# Substitutions in a minibinder against a Desulfovibrio pyrophosphokinase

A helical phenylalanine, surrounded by arginines, was the most distinctive residue of this site on 2-amino-4-hydroxy-6-hydroxymethyldihydropteridine pyrophosphokinase, a folate-pathway enzyme from Desulfovibrio.

Target sequence: MPNATLIRAYVGLGSNAGNADEMLARARHHMERLQHVRIGAVSKIYVTQPQDYAEQPWFSNQALELLPRGSWRPLQLLETLLEIETSLGRKRSADLAKRFGPRVIDADLLLYGTECSNDIRCVLPHPRITKRAFVLLPLIDIAPDISIHGIPATHWLSQLDYRTDGNKIFQ

Starting binder, 84 residues: SMTLMEKLEELEEKVVDAEDLKELDRLYDEFAELVEEFDENYEEPDEDDPNYEEYIDLEVAMAKVYRTLEFQREYLKELEKARQ

Folding the sequences together gives this model.
Amino acid sequence: MPNATLIRAYVGLGSNAGNADEMLARARHHMERLQHVRIGAVSKIYVTQPQDYAEQPWFSNQALELLPRGSWRPLQLLETLLEIETSLGRKRSADLAKRFGPRVIDADLLLYGTECSNDIRCVLPHPRITKRAFVLLPLIDIAPDISIHGIPATHWLSQLDYRTDGNKIFQ
Amino acid sequence: SMTLMEKLEELEEKVVDAEDLKELDRLYDEFAELVEEFDENYEEPDEDDPNYEEYIDLEVAMAKVYRTLEFQREYLKELEKARQ
């Protein structure tokens, strides 16, 4: 009899810390230890030009496939990703943007199976997924046939004004 | 009588229900007050301290409220653009 409940979730990892590749690896290690979650595909690492300030270090970006089983739900996985981010980059600062803004590691829930949600606490698909080459390129590496809002990810990517040079992304 | 966790949960509900950027700005101020309450009343415990789990849960709750504030701000900015 077929078992019908394989869920594929996708996470975008990002870091512009001086040890970015190590931070990505540490985030993946935390995810490997989750009960009833296995890591599937892992994309290559892309290096992405910062969008807000040209002076900032470039980001290392990676996409990760997670295979949650049992009673996992999207909000629970999102909260787990926040725990991982917090444990890797805890700060105390009176400046909220420094304390809670861009972190040593970002781990964003991009997709959770075919779930759609407009709950601002856990928007699915991620609200910025279709607008960012640094999300779509690594995602397509590991899920070339994936659709977002019923449209292939490759189509979303073709609409963006971006270029690449090896693993570098300019947008 | 409300715990800090309960205050953070209530604040997140207000953020979800916020209808404009002025209201959201006031909620950012309320969040700043709760973060200050956390900083004044909690020191990071050793991992074997019985309060360790509560401390981490509060840090995660604060990060979650901030994330929701930022997402709601982007949503309300887009909504205001559509009204113009």

Every structure and binding outcome here was a prediction, with no affinity measurements behind it.

That phenylalanine, the target's Phe100, formed a nonpolar patch with Leu96, covered by the binder's second and third helices. The third helix also ran past the target's Leu78 to Thr86 and reached another patch around Ile120 and Pro127. Each mutant was made from, and compared with, the working design, meaning the best one so far.

## 1. Positions 43 and 67

Arginine in place of Glu43, with proline in place of Arg67, gave a large predicted loss. The mutant could not be placed reliably on the target. Arg67 had rested against the target's Leu78 and hydrogen-bonded to the backbone of Arg121. Proline could not donate that bond and may have distorted the third helix, while the new arginine risked repelling the target's Arg92.

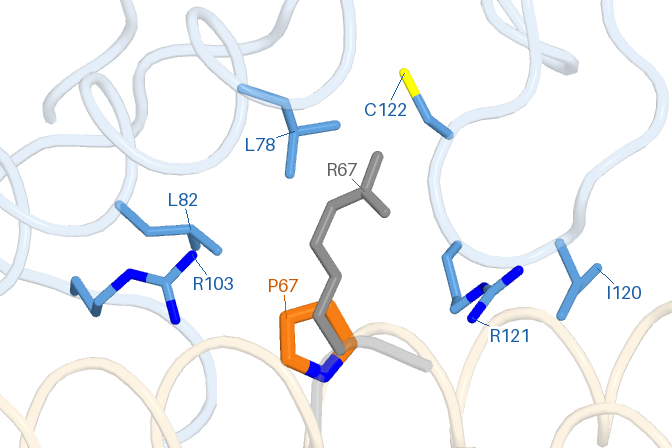
Proline in place of Arg67, overlaid on the earlier pose near the target's Leu78 and Arg121, with the old side chain gray, the new one orange and target residues blue. Dashes in these pictures mark polar contacts in a single prediction; a bond that most other predictions lack is treated as absent in the text.

## 2. Positions 12 and 43

With glutamine in place of Glu12 and serine in place of Glu43, the modelled interaction got weaker. Glu12 had packed against the target's Arg121, which glutamine only grazed. Position 43 stayed marginal to the target's Arg92. Both substitutions removed negative charge near arginines, a plausible cost.

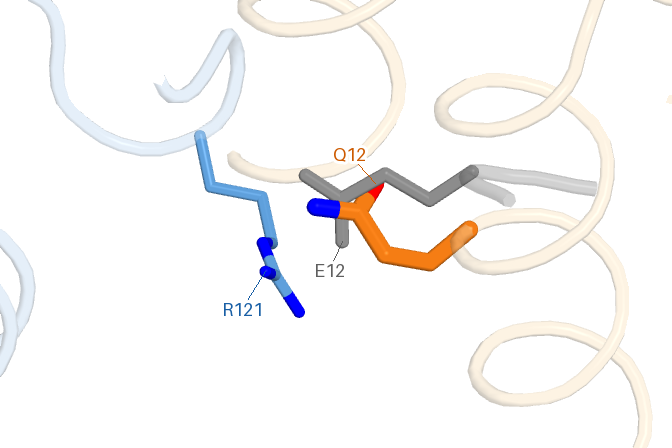
Glutamine in place of Glu12, beside the target's Arg121.

## 3. Positions 35, 67 and 71

Glutamine in place of Val35, tryptophan in place of Arg67 and leucine in place of Phe71 ranked far worse, leaving no dependable binding geometry. Val35 had covered the target's Leu96, Arg99 and Phe100, and Phe71 its Ile120, Val123 and Pro127. Both nonpolar patches and the bond to Arg121 were at stake together, so no single cause could be assigned.

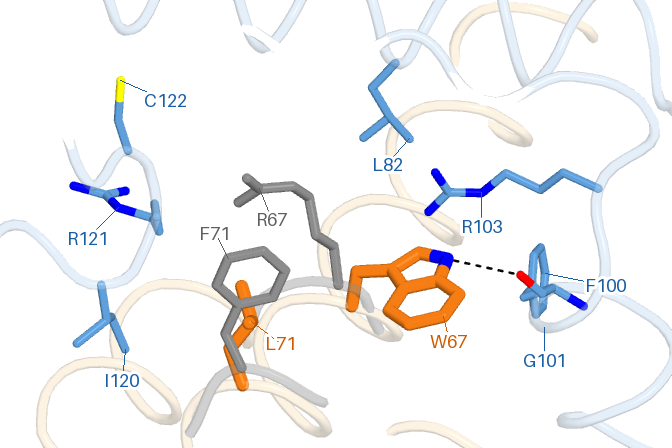
Tryptophan in place of Arg67 and leucine in place of Phe71, with the target's Leu82, Phe100, Ile120 and Arg121.

## 4. Position 68

Predicted affinity was lower with alanine in place of Thr68. This third-helix threonine had brushed the target's Ile120 and Arg121, and alanine reached only Ile120. So small a change in contacts did not clearly explain the result.

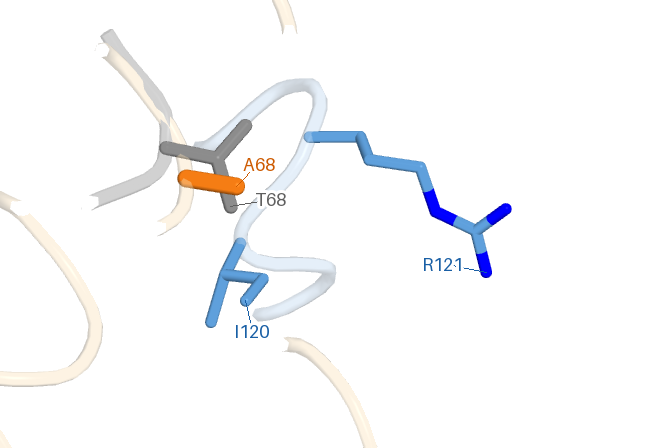
Alanine in place of Thr68, near the target's Ile120 and Arg121.

## 5. Positions 60 and 63

Tyrosine in place of Val60 and asparagine in place of Ala63 were expected to hurt badly. No trustworthy complex emerged. Val60 had sat against the target's Glu83, and Ala63 close to its Thr86 and Phe100. Larger side chains on this face of the third helix may have held the proteins apart.

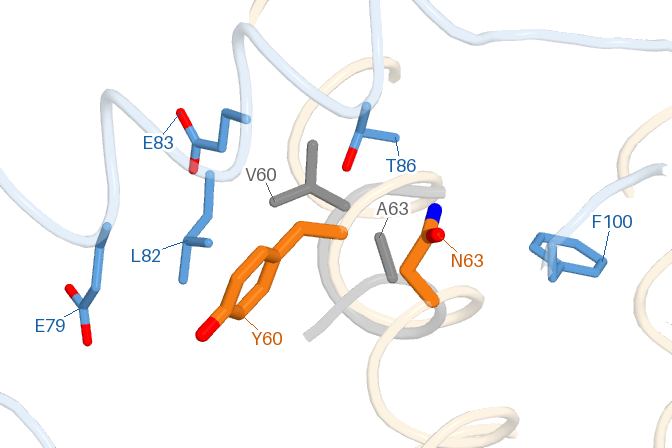
Tyrosine in place of Val60 and asparagine in place of Ala63, by the target's Glu83, Thr86 and Phe100.

## 6. Positions 44, 52 and 56

Aspartate in place of Glu44, phenylalanine in place of Tyr52 and proline in place of Ile56 ranked worse. The loop's salt bridge from position 44 to the target's Arg90 disappeared, as did hydrogen bonds from the binder's Asp39, Tyr42 and Tyr55 to Arg92. The shorter acid may have fallen short, or proline may have disturbed the start of the third helix.

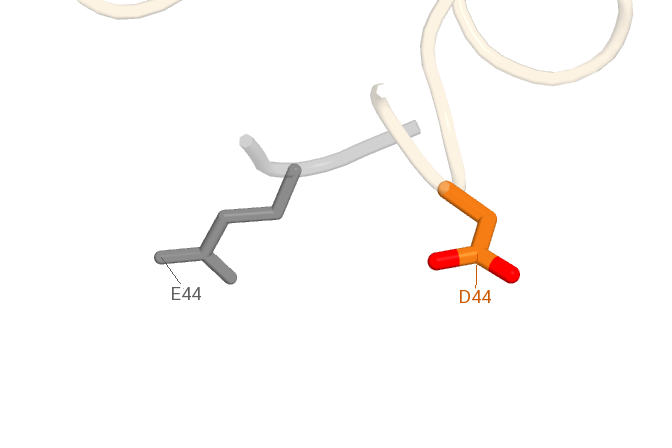
Aspartate in place of Glu44, with the old binder overlaid on the new pose and no target residue near enough to draw.

## 7. Position 69

Isoleucine in place of Leu69 left the ranking about level, and was not kept. Neither side chain made a lasting contact with the target, which probably explained the tolerance.

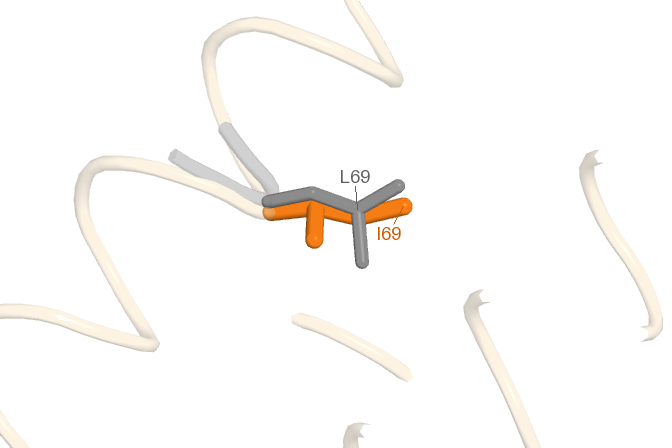
Isoleucine in place of Leu69, with no target residue in drawing range.

## 8. Position 66

Aspartate in place of Tyr66 made little difference to predicted affinity and was not adopted. Tyrosine had covered the target's Leu96 and Phe100, whereas aspartate met only Phe100. The binder's Tyr28 now packed against Leu96 and its Glu70 paired with the target's Arg128, perhaps compensating.

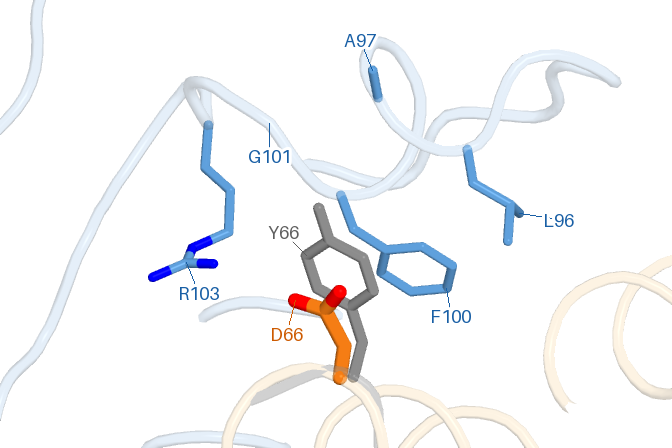
Aspartate in place of Tyr66, near the target's Leu96, Phe100 and Arg103.

## 9. Positions 39 and 60

A large predicted loss followed from glutamine in place of Asp39 and phenylalanine in place of Val60. The binder's placement became uncertain. Asp39 had formed salt bridges with the target's Arg92 and Arg99, which neutral glutamine could not replace. A ring at position 60 again suggested crowding, although it was never tested alone.

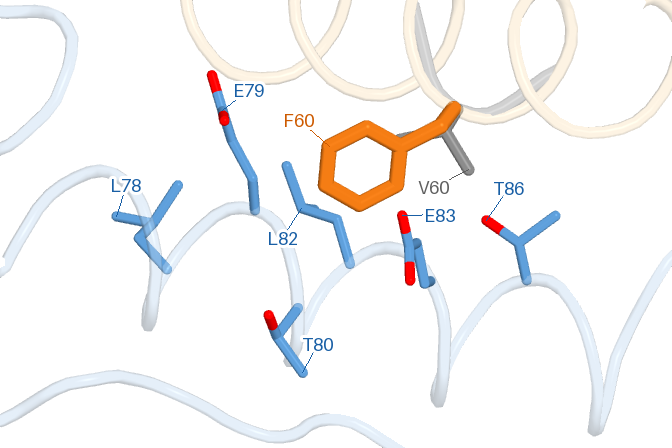
Phenylalanine in place of Val60, overlaid on the earlier pose beside the target's Leu82, Glu83 and Thr86.

## 10. Positions 35 and 59

Tryptophan in place of Val35 and aspartate in place of Glu59 weakened the modelled interaction. Tryptophan kept valine's partners on the target, Leu96, Arg99 and Phe100, and aspartate gained salt bridges to Arg90 and Arg99. However, the binder's Asp39 lost Arg99, and the backbone hydrogen bonds from Asp39 and Tyr42 to Arg92 vanished. The bulky indole may have displaced the end of the second helix.

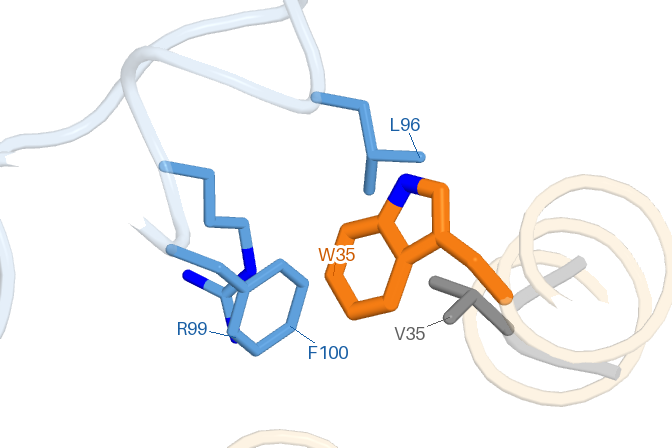
Tryptophan in place of Val35, against the target's Leu96, Arg99 and Phe100.

## 11. Positions 66 and 71

Leucine in place of Tyr66 and isoleucine in place of Phe71 were expected to hurt. Position 66 gave up the target's Leu96, and position 71 kept Ile120 but lost Val123 and Pro127. The binder's Phe31 and Met62 also lost packing. Since position 66 had tolerated aspartate, isoleucine's short reach was the likelier cause.

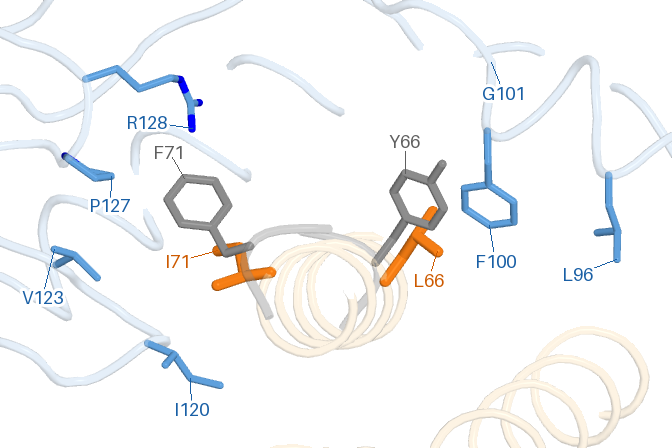
Leucine in place of Tyr66 and isoleucine in place of Phe71, with the target's Leu96, Phe100, Ile120 and Pro127.

## 12. Positions 43 and 55

Proline in place of Glu43 and glutamate in place of Tyr55 produced no clear predicted change, so the working design stood. Position 55 exchanged a hydrogen bond with the target's Arg92 for a salt bridge, and the binder's Tyr52 bonded to Arg90. Losses elsewhere, including the bridge from the binder's Glu44 to Arg90, may have cancelled these additions.

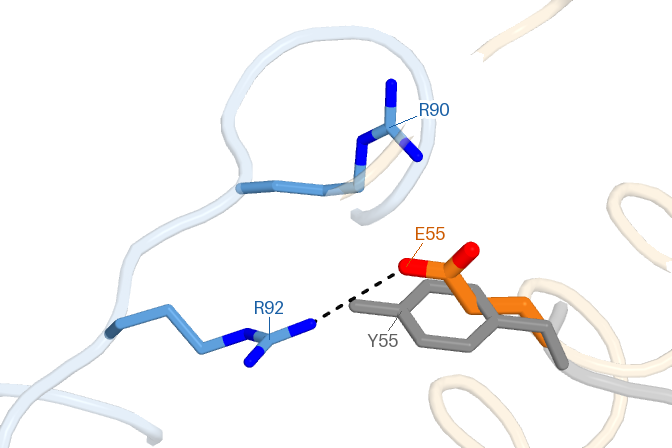
Glutamate in place of Tyr55, near the target's Arg90 and Arg92.

## 13. Position 42

Valine in place of Tyr42 brought a predicted gain, and this mutant became the working design. The loop residue no longer held the target steadily, and backbone hydrogen bonds from positions 39 and 42 to the target's Arg92 were gone. The contacts did not explain the improvement, but those bonds were evidently dispensable.

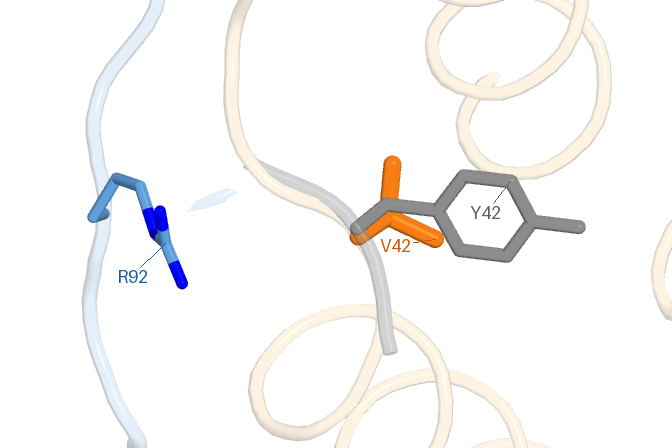
Valine in place of Tyr42, near the target's Arg92.

## 14. Positions 31 and 71

Tyrosine in place of both Phe31 and Phe71 lowered predicted affinity. Position 31 still met the target's Leu96 and Phe100. Position 71 kept Ile120 and Pro127 but lost Val123 and His126, the latter a contact the working design had acquired. The binder's Val35, Tyr66 and Arg67 also shed contacts. An added hydroxyl may have fitted poorly at either nonpolar patch.

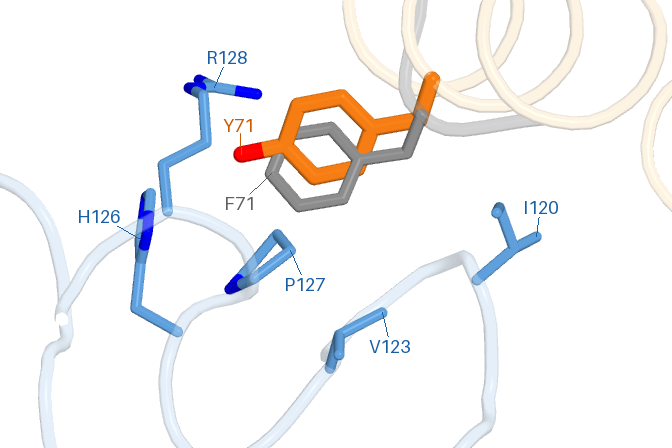
Tyrosine in place of Phe71, by the target's Ile120, Val123, His126 and Pro127.

## 15. Position 67

With histidine in place of Arg67, the modelled interaction got much weaker. Arginine's packing against the target's Leu78 and its hydrogen bond to the Arg121 backbone both dwindled to glancing contact. In this setting, the shorter side chain apparently could not span the gap.

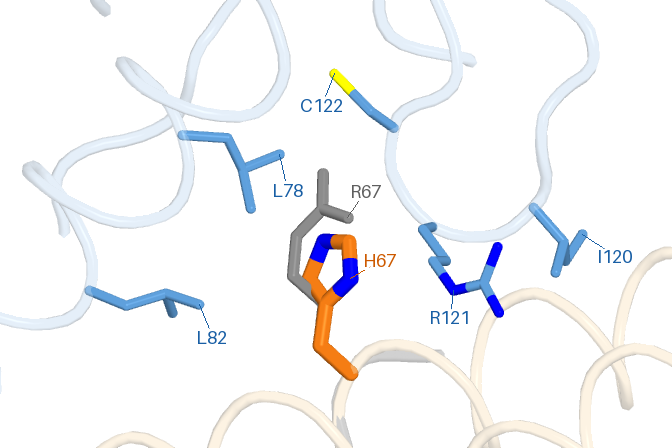
Histidine in place of Arg67, near the target's Leu78, Leu82 and Arg121.

## 16. Positions 56 and 71

Phenylalanine in place of Ile56 and methionine in place of Phe71 ranked better, and both were carried forward. Isoleucine had only skimmed the target, whereas phenylalanine lay against its Glu83, Thr86 and Ser87. Flexible methionine retained the target's Ile120, Val123 and Pro127, though not His126. The new packing at position 56 was a plausible source of the gain, but was not isolated.

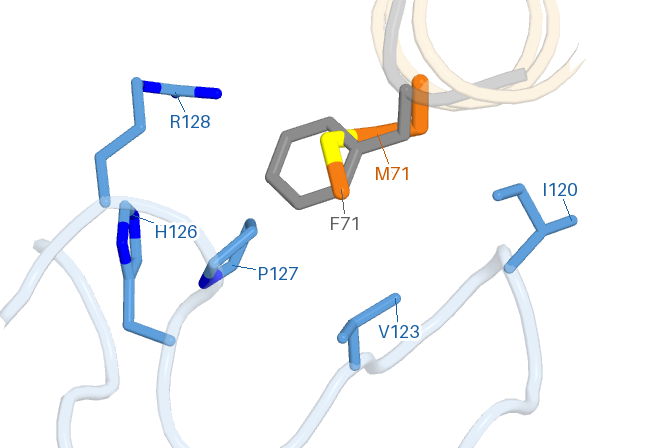
Methionine in place of Phe71, among the target's Ile120, Val123, His126 and Pro127.

## 17. Positions 38 and 71

Glutamate in place of Phe38, with phenylalanine back in place of Met71, ranked about the same, and neither was retained. Position 38 lost its faint contact with the target's Arg92 and Arg99, while position 71 kept Ile120 and Pro127 but lost Val123. The result suggested that either residue could serve at 71, and that the preceding gain owed more to Phe56.

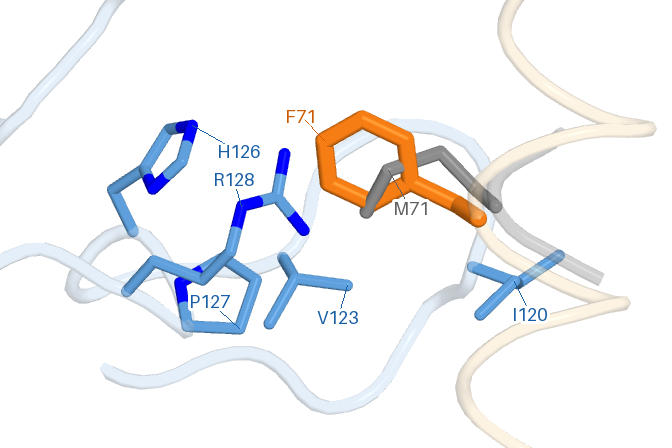
Phenylalanine in place of Met71, near the target's Ile120, Val123 and Pro127.

## 18. Positions 28, 66 and 67

Predicted affinity was higher with glutamate in place of Tyr28, aspartate in place of Tyr66 and histidine in place of Arg67, and all were kept. Position 28 left the target's Leu96, as did the binder's Phe31 and Val35. Position 66 traded nonpolar packing for a salt bridge to the target's Arg103, and the binder's Glu70 and Glu74 engaged Arg128. Histidine now preserved arginine's contacts with the target's Leu78, Leu82 and Arg121 backbone.

Singly, in earlier designs, this aspartate had been neutral and this histidine a large predicted loss. The combination may have seated the third helix differently, and its greater negative charge probably suited the surrounding arginines.

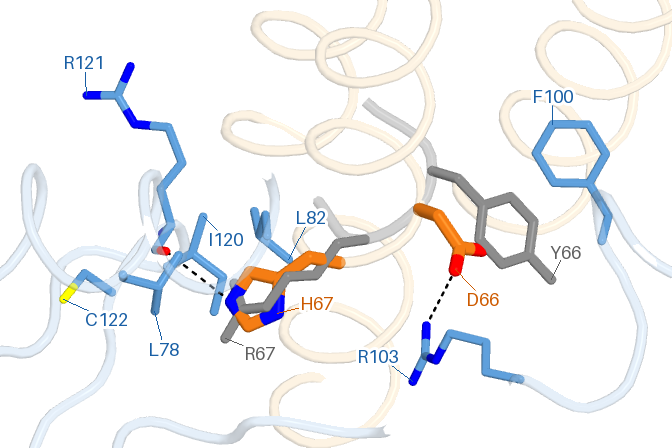
Aspartate in place of Tyr66 and histidine in place of Arg67, with the target's Leu78, Leu82, Arg103 and Arg121.

## The final design and the target's preferences

Mutant 18 was the best overall, ranking far better than the start with a confidently modelled interface. Its substitutions were Glu28, Val42, Phe56, Asp66, His67 and Met71.

Final sequence: SMTLMEKLEELEEKVVDAEDLKELDRLEDEFAELVEEFDENVEEPDEDDPNYEEYFDLEVAMAKVDHTLEMQREYLKELEKARQ

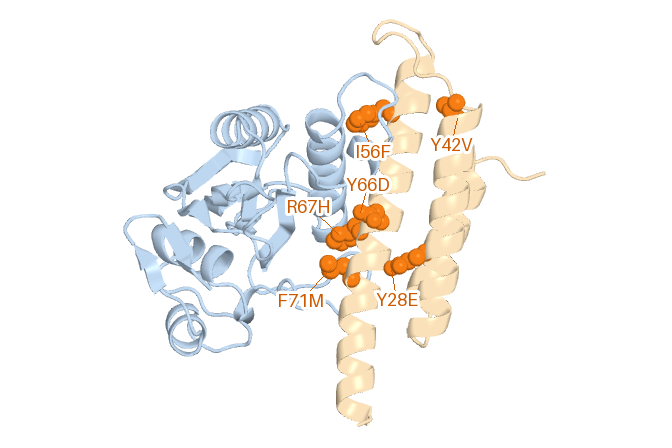
The final complex, with the target pale blue, the binder pale orange and side chains that differ from the start as orange spheres.

The predictions favored nonpolar packing ringed by acids. The binder's Phe31 and Val35 covered the target's Phe100, while methionine or phenylalanine at 71, supported by Val16 and Tyr75, met the patch around Ile120. Along the target's helix bearing Glu83 and Thr86, an aromatic ring suited position 56 and a compact valine position 60. Position 67 appeared to need both leucine packing and a hydrogen bond to the Arg121 backbone, which histidine supplied only in the final combination.

Around these, the binder's Asp39 paired with the target's Arg99, Glu47 with Arg92, Glu59 with Arg90, Asp66 and Glu70 with Arg103, Glu70 and Glu74 with Arg128, and Glu78 with Lys131. The binder's Lys64 provided the opposite charge for the target's Glu79.

The predictions disfavored alanine at 68 and, in combined mutants only, proline in the third helix, rings at 60, tryptophan or glutamine at 35, shorter or hydroxyl-bearing side chains at 71, and neutralizing Glu12 or Asp39.